# Substitutions in a minibinder against a MarR family regulator

The target is a MarR family winged helix-turn-helix transcriptional regulator from Rubrobacter.

Target sequence: MNIEGGEALSERLVEDLMSLWRILRGVTNPMKRGEITPQQYWLLRQLWREGPMSIGEIARSLGITQGSATSACQRLERAGMVRRERQAEDERVVLVELTEKGREQYEGWKRRRREVLSGLVSVLDEGEKRELSRLIERVLEAAEERVEEDRR

Starting binder sequence: SEEERIIIAILKRIIQPALAEAFNKIDRQLDEVEDREDLREAEDDLIDAIELFEIYEDLPDNPDRRDKDRLLRRLFSVLRRIEELKEAQ

The predicted pose of the binder on its target:
């Protein structure tokens, strides 16, 4: 393999990786597909990960005002994705949580992402999967070393 | 397995600075927004950053909570800037 052949192969590999990334994001990302706004997506994700949260907790967690958090929650409530409930023991405490619809929607997006990725990998036989995994590990190790050098 | 733990640790170390740089880039784009296309470009980059952050959060044995909270605050700062600029359109 000559030097020019090696550079051409590297350039093709970079283009192939970029193409794969663009295809995957276009198929799996609900924000790219227009199904949900970025703000709505992240609020649903926070509630999914953390469970019920007060308006104050949401505002602090997201670095937004309580008014903005209230407005975002109202929009999701109108869409049936969340509900707000005052606590019986302290009516000043309002907790926001996912509805069944909101939870299923978010989890459905995660399932589709996994299914698409699994389908793409399934075109490889077991030996090919093992070799690809090994090669990715090598690239990741080199990338980590470069990050450490830049920090110095 | 040991090998999987090593790969996960490497991903955490690569993704964190990549996210910080992505937010820096978006902030610079927003400082220079002149029209709707500039804003769409910044939002597109934010959507990519959100996906990357989700991968980061979903890694096993999630990294330092302080680092995660710092990145999360940056994400929502950028998100708020974009939404404010969209409403000004």
């Amino acid at each position: 393999m000559n030097i020019e052949g090696g550079e051409a192969l590297s350039e093709r590999l970079v283009e192939d990786l970029m193409s794969l990334w663009r295809i995957l994001r276009g198929v799996t990302n609900p924000m790219k597909r227009g199904e949900i706004t970025p703000q709505q997506y992240w609020l649903l994700r926070q509630l999914w990960r953390e469970g019920p949260m007060s308006i104050g907790e949401i505002a602090r967690s997201l670095g937004i005002t309580q008014g903005s958090a209230t407005s975002a929650c109202q929009r999701l409530e109108r869409a049936g994705m969340v509900r707000r409930e005052r606590q019986a023991e302290d009516e000043r405490v309002v907790l926001v949580e996912l509805t069944e619809k909101g939870r299923e929607q978010y989890e459905g997006w995660k399932r589709r992402r996994r299914e698409v990725l699994s389908g793409l990998v399934s075109v490889l036989d077991e030996g090919e999967k093992r070799e690809l995994s090994r090669l990715i590990e090598r690239v990741l190790e080199a990338a980590e070393e470069r990050v450490e050098e830049d920090r110095r | 397995s040991e090998e999987e733990r090593i790969i996960i640790a490497i991903l955490k170390r690569i993704i964190q600075p990549a996210l910080a740089e992505a937010f820096n880039k978006i902030d610079r784009q927003l400082d220079e927004v002149e029209d709707r296309e500039d804003l769409r470009e910044a939002e597109d980059d934010l959507i990519d950053a959100i996906e990357l952050f989700e991968i980061y959060e979903d890694l096993p044995d999630n990294p330092d909570r302080r680092d995660k909270d710092r990145l999360l605050r940056r994400l929502f700062s950028v998100l708020r800037r974009i939404e404010e600029l969209k409403e000004a359109q």

All structures and effects on binding described here are computed predictions, not laboratory measurements.

## 1. Binder position 76

The starting design is the first reference. This variant puts glutamate in place of Phe76, which rests against the target's Trp42 and Leu62 from the binder's third helix. Neither design is predicted to be the better binder, so the reference stays. The pose shifts and Glu76 hydrogen-bonds to Trp42, perhaps offsetting the lost Leu62 contact.

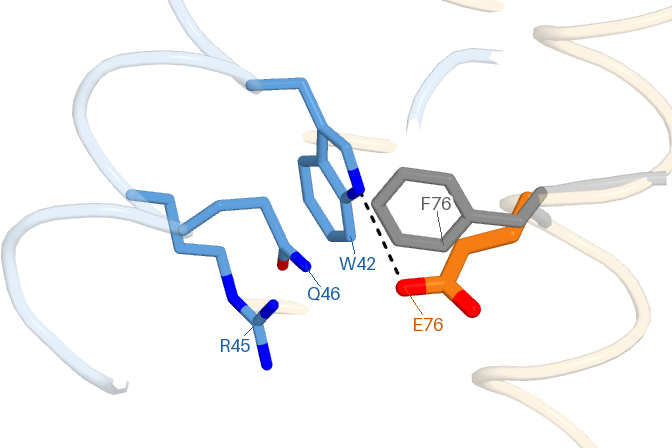
Glutamate (orange) in place of Phe76 (gray, old binder overlaid on the new pose), with target Trp42, Arg45 and Gln46 (blue). The close-ups each come from a single predicted structure, whose polar contacts are dashed; some don't hold up in repeat predictions, and the text doesn't count them.

## 2. Binder position 54

Histidine goes in place of Glu54, a second-helix residue that hydrogen-bonds to the target's Tyr41 and Tyr106 and pairs with its Arg45, Lys110 and Arg113. This sequence is predicted to bind far more loosely and is dropped. No reliable pose emerges, so the cause is uncertain, though a rigid ring may fit poorly among these side chains.

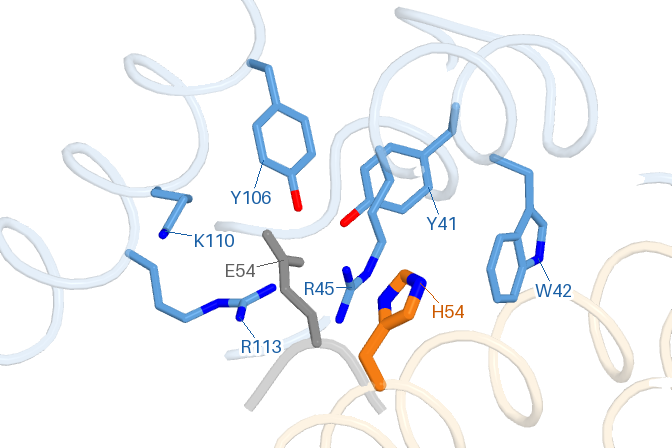
Histidine in place of Glu54, with target Tyr41, Arg45, Tyr106, Lys110 and Arg113.

## 3. Binder position 57

The second helix receives methionine in place of Glu57, which touches the target's Trp42 and forms salt bridges with its Arg45 and Arg49. The predicted outcome is a decline in binding, so Glu57 stays. Methionine lies against Trp42 and Arg45, but neutral packing probably cannot replace the charge pairing.

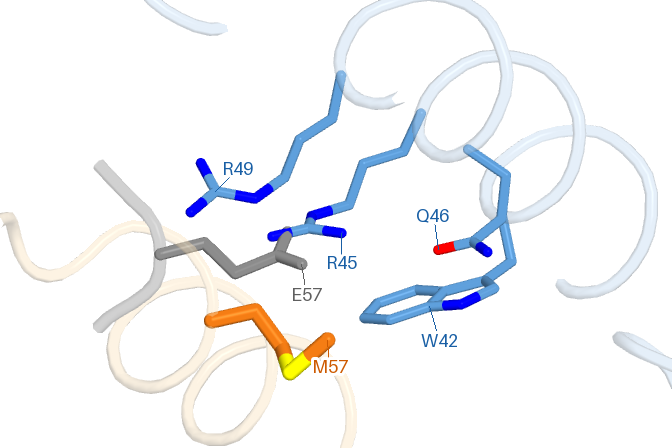
Methionine in place of Glu57, with target Trp42, Arg45 and Arg49.

## 4. Binder position 10

Ile10, on the binder's first helix, lies against the target's Leu140, Glu141 and Glu144. With arginine in its place, the complex is expected to form more readily, and this variant becomes the reference. Arg10 keeps those contacts and adds a salt bridge to Glu144. Its long stem and positive tip seem well suited to a leucine flanked by acids.

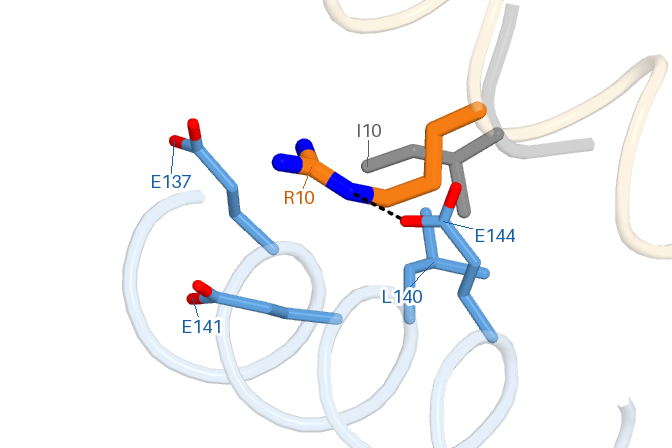
Arginine in place of Ile10, with target Glu137, Leu140, Glu141 and Glu144.

## 5. Binder position 68

Next comes tryptophan in place of Lys68, whose positive charge sits on the third helix near the target's Arg49. Predicted affinity seems to stay where it was, and the reference holds. Trp68 finds no lasting contact, and the repulsion it removes was probably minor.

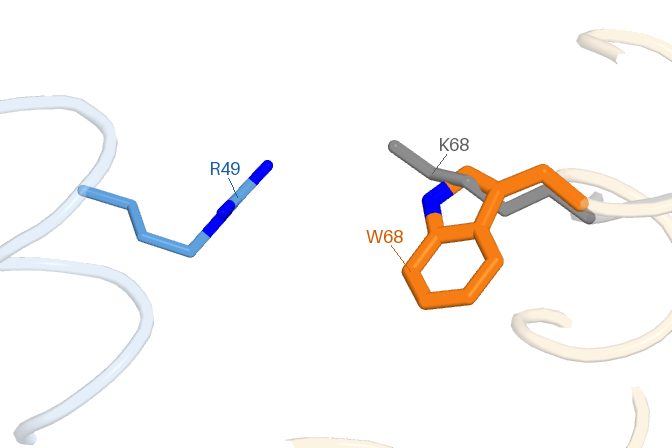
Tryptophan in place of Lys68, with target Arg49.

## 6. Binder position 14

This variant has leucine in place of Ile14, a first-helix residue touching the target's Leu140, Ala143 and Glu144. Neither variant nor reference comes out ahead in predicted binding, so Ile14 stays. Leucine meets the same residues, suggesting that the branching pattern matters little here.

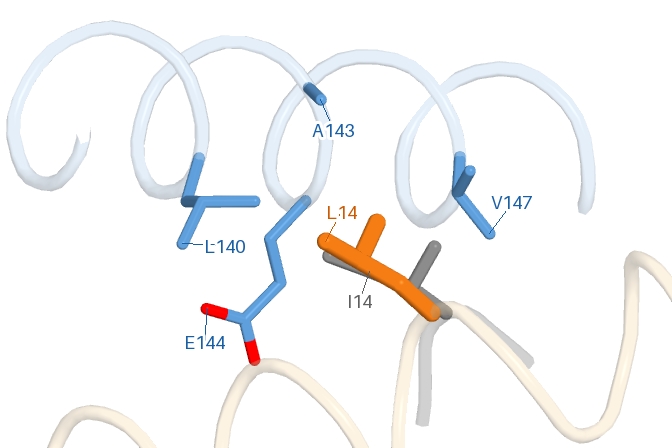
Leucine in place of Ile14, with target Leu140, Ala143 and Glu144.

## 7. Binder position 43

Threonine goes in place of Glu43, which leans on the target's Pro38 from the second helix. The sequence is modelled to bind about as tightly and is not kept. Thr43 only grazes Pro38, so this contact appears to contribute little.

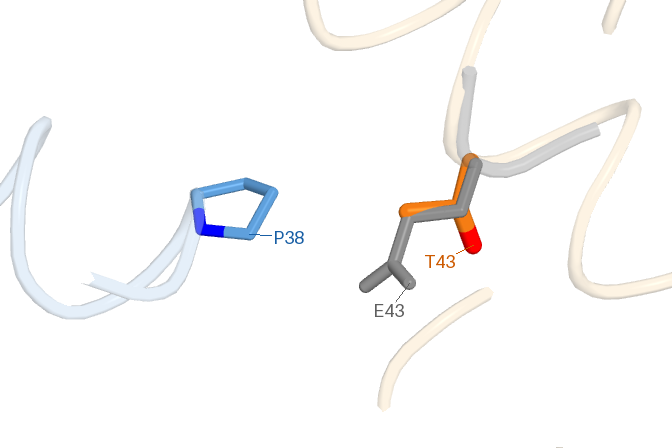
Threonine in place of Glu43, with target Pro38.

## 8. Binder position 72

The third helix takes valine in place of Leu72, a neighbor of the target's Trp42. The computed outcome is no real change in binding, and the reference stands. Valine loses Trp42 and just brushes the target's Ser61. Other binder residues may cover the tryptophan well enough.

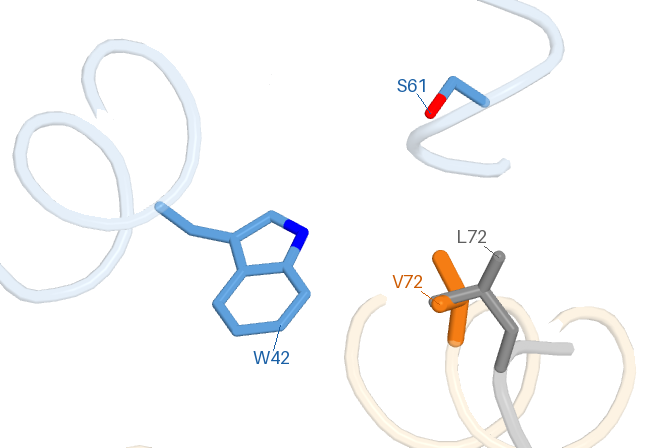
Valine in place of Leu72, with target Trp42 and Ser61.

## 9. Binder position 54

In the reference, Glu54 hydrogen-bonds to the target's Tyr41 and Tyr106 and pairs with its Arg45 and Lys110. With threonine in its place, the complex is predicted to form about as readily, and Glu54 stays. Thr54 merely rests against Arg45. Since those polar bonds appear dispensable, histidine's large penalty more likely reflects its size or shape than the missing charge.

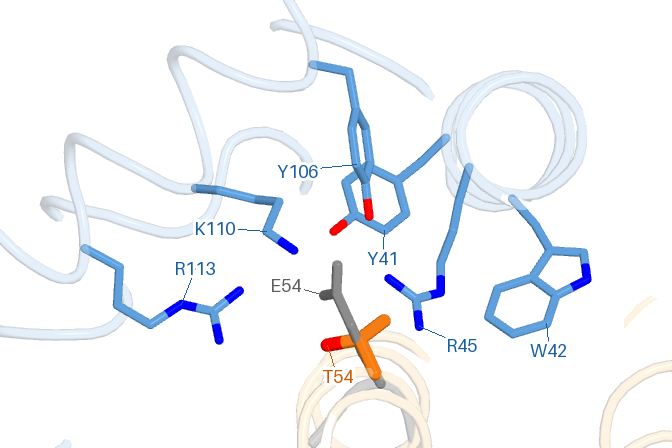
Threonine in place of Glu54, with target Tyr41, Arg45, Tyr106 and Lys110.

## 10. Binder position 75

Isoleucine goes in place of Leu75, another third-helix contact for the target's Trp42. This appears to leave modelled affinity unchanged, and the reference holds. Ile75 still meets Trp42, probably doing the same nonpolar job, while gains and losses elsewhere may cancel.

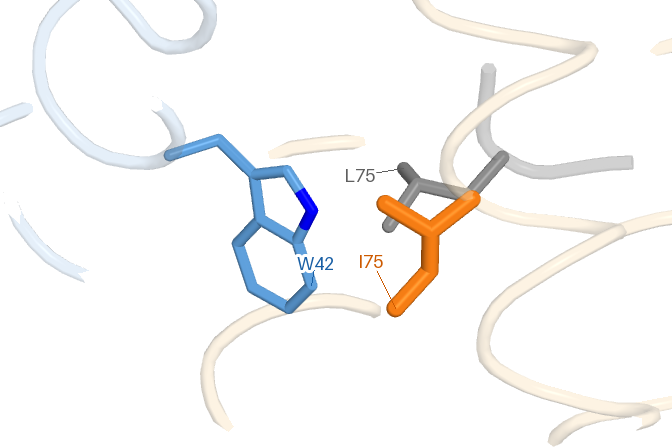
Isoleucine in place of Leu75, with target Trp42.

## 11. Binder position 46

This variant has proline in place of Leu46, which scarcely reaches the target's Pro38. Of the two, the reference is the better predicted binder and is kept. Pro46 makes no stable contact, binder Glu43 and Ile47 lose Pro38, and binder Asp44 loses its backbone hydrogen bond to the target's Lys32. Proline cannot donate a helical hydrogen bond, so it probably distorts the second helix.

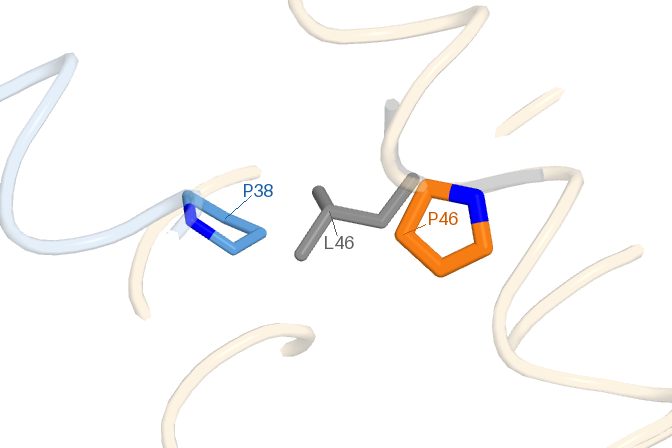
Proline in place of Leu46, with target Pro38.

## 12. Binder position 14

Valine goes in place of Ile14, which contacts the target's Leu140, Ala143 and Glu144. The sequence binds with about the same predicted strength and is set aside. The shorter side chain loses Leu140, but new contacts, including a salt bridge from binder Arg10 to target Glu141, may compensate.

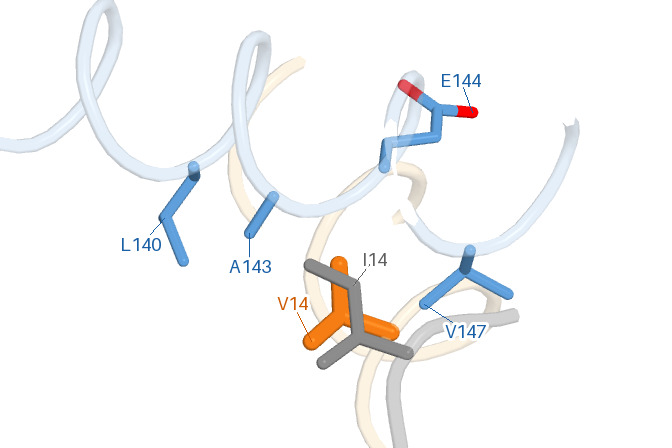
Valine in place of Ile14, with target Leu140, Ala143 and Glu144.

## 13. Binder position 47

The second helix receives glutamate in place of Ile47, which nestles against the target's Met31, Lys32 and Pro38. The predicted outcome is improved binding, making this variant, with Arg10 and Glu47, the reference. Glutamate preserves the packing and adds a salt bridge to Lys32 and a backbone hydrogen bond with the target's Asn29. These likely outweigh the hydrogen bond lost between binder Glu51 and Asn29.

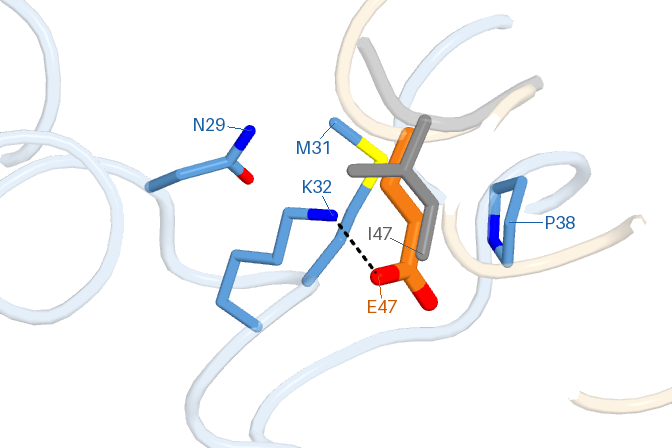
Glutamate in place of Ile47, with target Asn29, Met31, Lys32 and Pro38.

## 14. Binder position 47

Glu47 now engages the target's Asn29, Met31, Lys32 and Pro38. With aspartate in its place, the complex is expected to form far less readily, so glutamate stays. Asp47 keeps the Asn29 bond but loses Pro38 and the Lys32 salt bridge, while binder Asp58 loses its pairing with target Arg49. The charge is identical, which points to reach: aspartate is one carbon shorter.

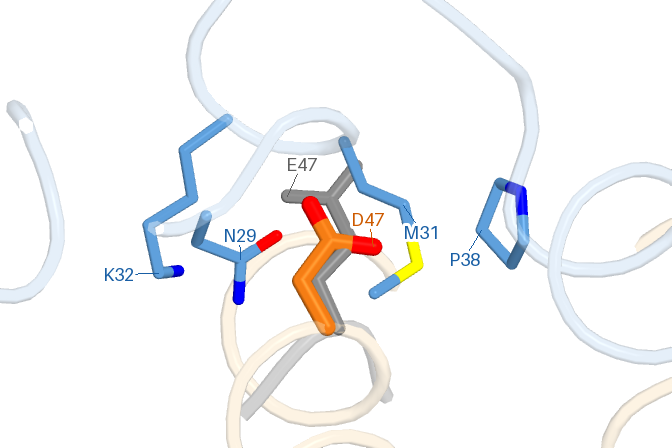
Aspartate in place of Glu47, with target Asn29, Met31, Lys32 and Pro38.

## 15. Binder position 79

Methionine goes in place of Leu79, a third-helix residue against the target's Pro38 and Gln39. Computed affinity seems unmoved, and Leu79 remains. Methionine keeps Gln39 and trades Pro38 for the target's Trp42, apparently an even exchange of nonpolar contacts.

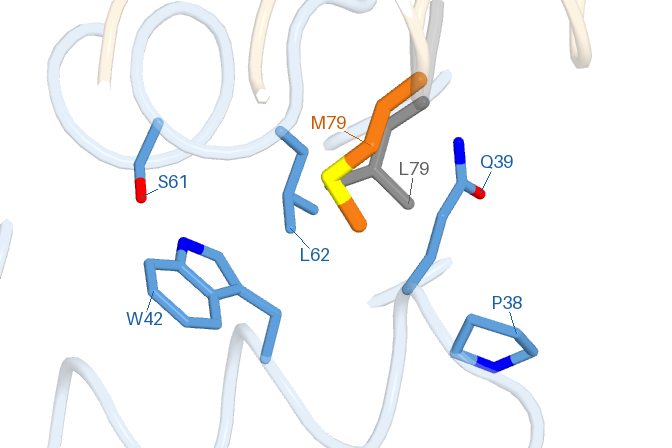
Methionine in place of Leu79, with target Pro38, Gln39 and Trp42.

## 16. Binder position 83

This variant has glutamine in place of Glu83, which only skims the target's Gln39 from the third helix. Neither design is the stronger predicted binder, so the reference stays. Gln83 has no persistent contact, suggesting a peripheral position.

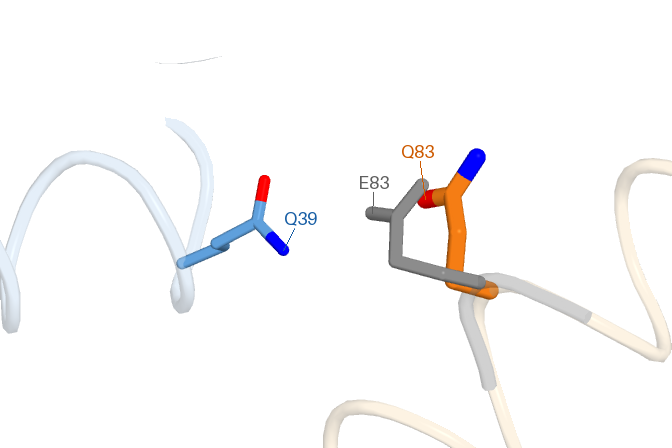
Glutamine in place of Glu83, with target Gln39.

## 17. Binder position 76

Valine goes in place of Phe76, which now touches the target's Trp42, Ser61 and Leu62. This sequence is predicted to bind more tightly and becomes the reference. Val76 touches only Leu62, while binder Glu51 gains a hydrogen bond to the target's Thr28 and contact with its Asn29. The local contacts do not explain the gain. A compact nonpolar residue may let the binder settle better than either phenylalanine or glutamate does.

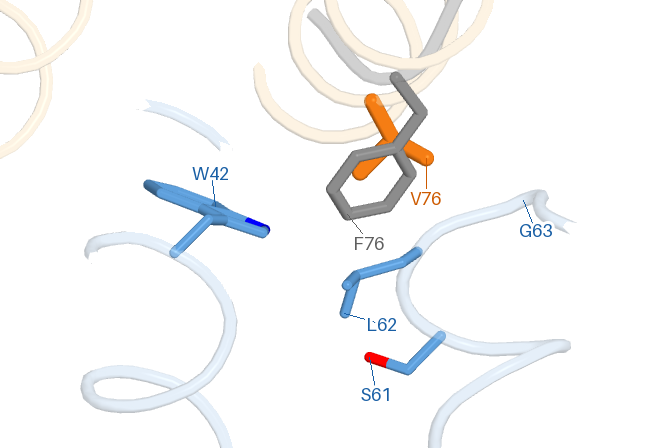
Valine in place of Phe76, with target Trp42, Ser61 and Leu62.

## 18. Binder position 75

The binder takes lysine in place of Leu75, which lies against the target's Trp42. The modelled outcome is a decline in binding, and Leu75 stays. Lysine still reaches Trp42, but binder Leu79 loses both that residue and the target's Pro38. Given that isoleucine is tolerated, a charge probably unsettles this nonpolar cluster.

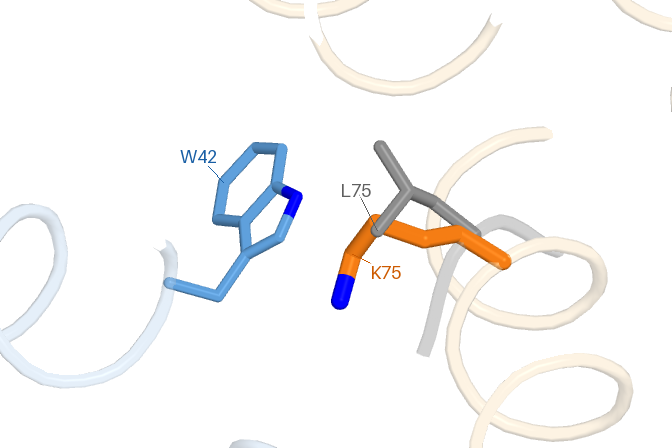
Lysine in place of Leu75, with target Trp42.

## The resulting design

The best design is variant 17, which carries Arg10, Glu47 and Val76. It is predicted to bind far better than the starting design, with a confidently modelled interface.

Final sequence: SEEERIIIARLKRIIQPALAEAFNKIDRQLDEVEDREDLREAEDDLEDAIELFEIYEDLPDNPDRRDKDRLLRRLVSVLRRIEELKEAQ

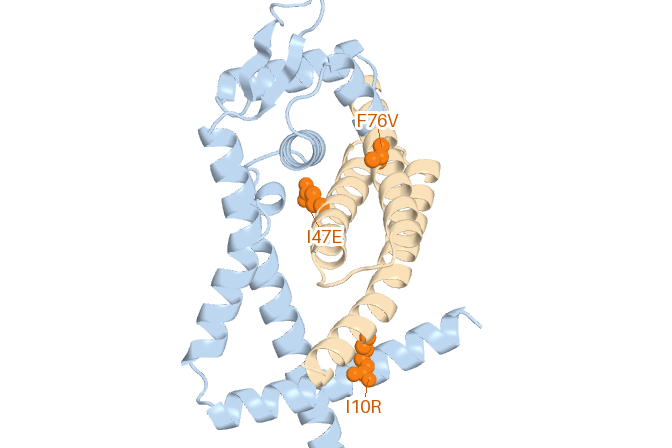
The final complex, with the target pale blue, the binder pale orange and the substituted side chains as orange spheres.

## What this target wants from a binder

On the binder's first helix, the predictions favor a long, positive side chain at position 10, lying across the target's Leu140 and pairing with its nearby glutamates. Position 14 accepts isoleucine, leucine or valine.

On the second helix, they favor acids that reach the target's basic residues: glutamate at 47 for Lys32, and at 57 for Arg45 and Arg49. Binder Asp44 and Asp48 also pair with target Arg25 and Lys32, though no variant tests them.

On the third helix, they favor nonpolar residues around the target's Trp42 and Leu62: leucine or isoleucine at 75, a compact valine at 76, and leucine or methionine at 79. Binder positions 43, 68, 72 and 83 each tolerate the one substitution tried.

The predictions argue against proline at 46, a shortened acid at 47, histidine at 54, neutral methionine at 57 and lysine in the nonpolar cluster at 75.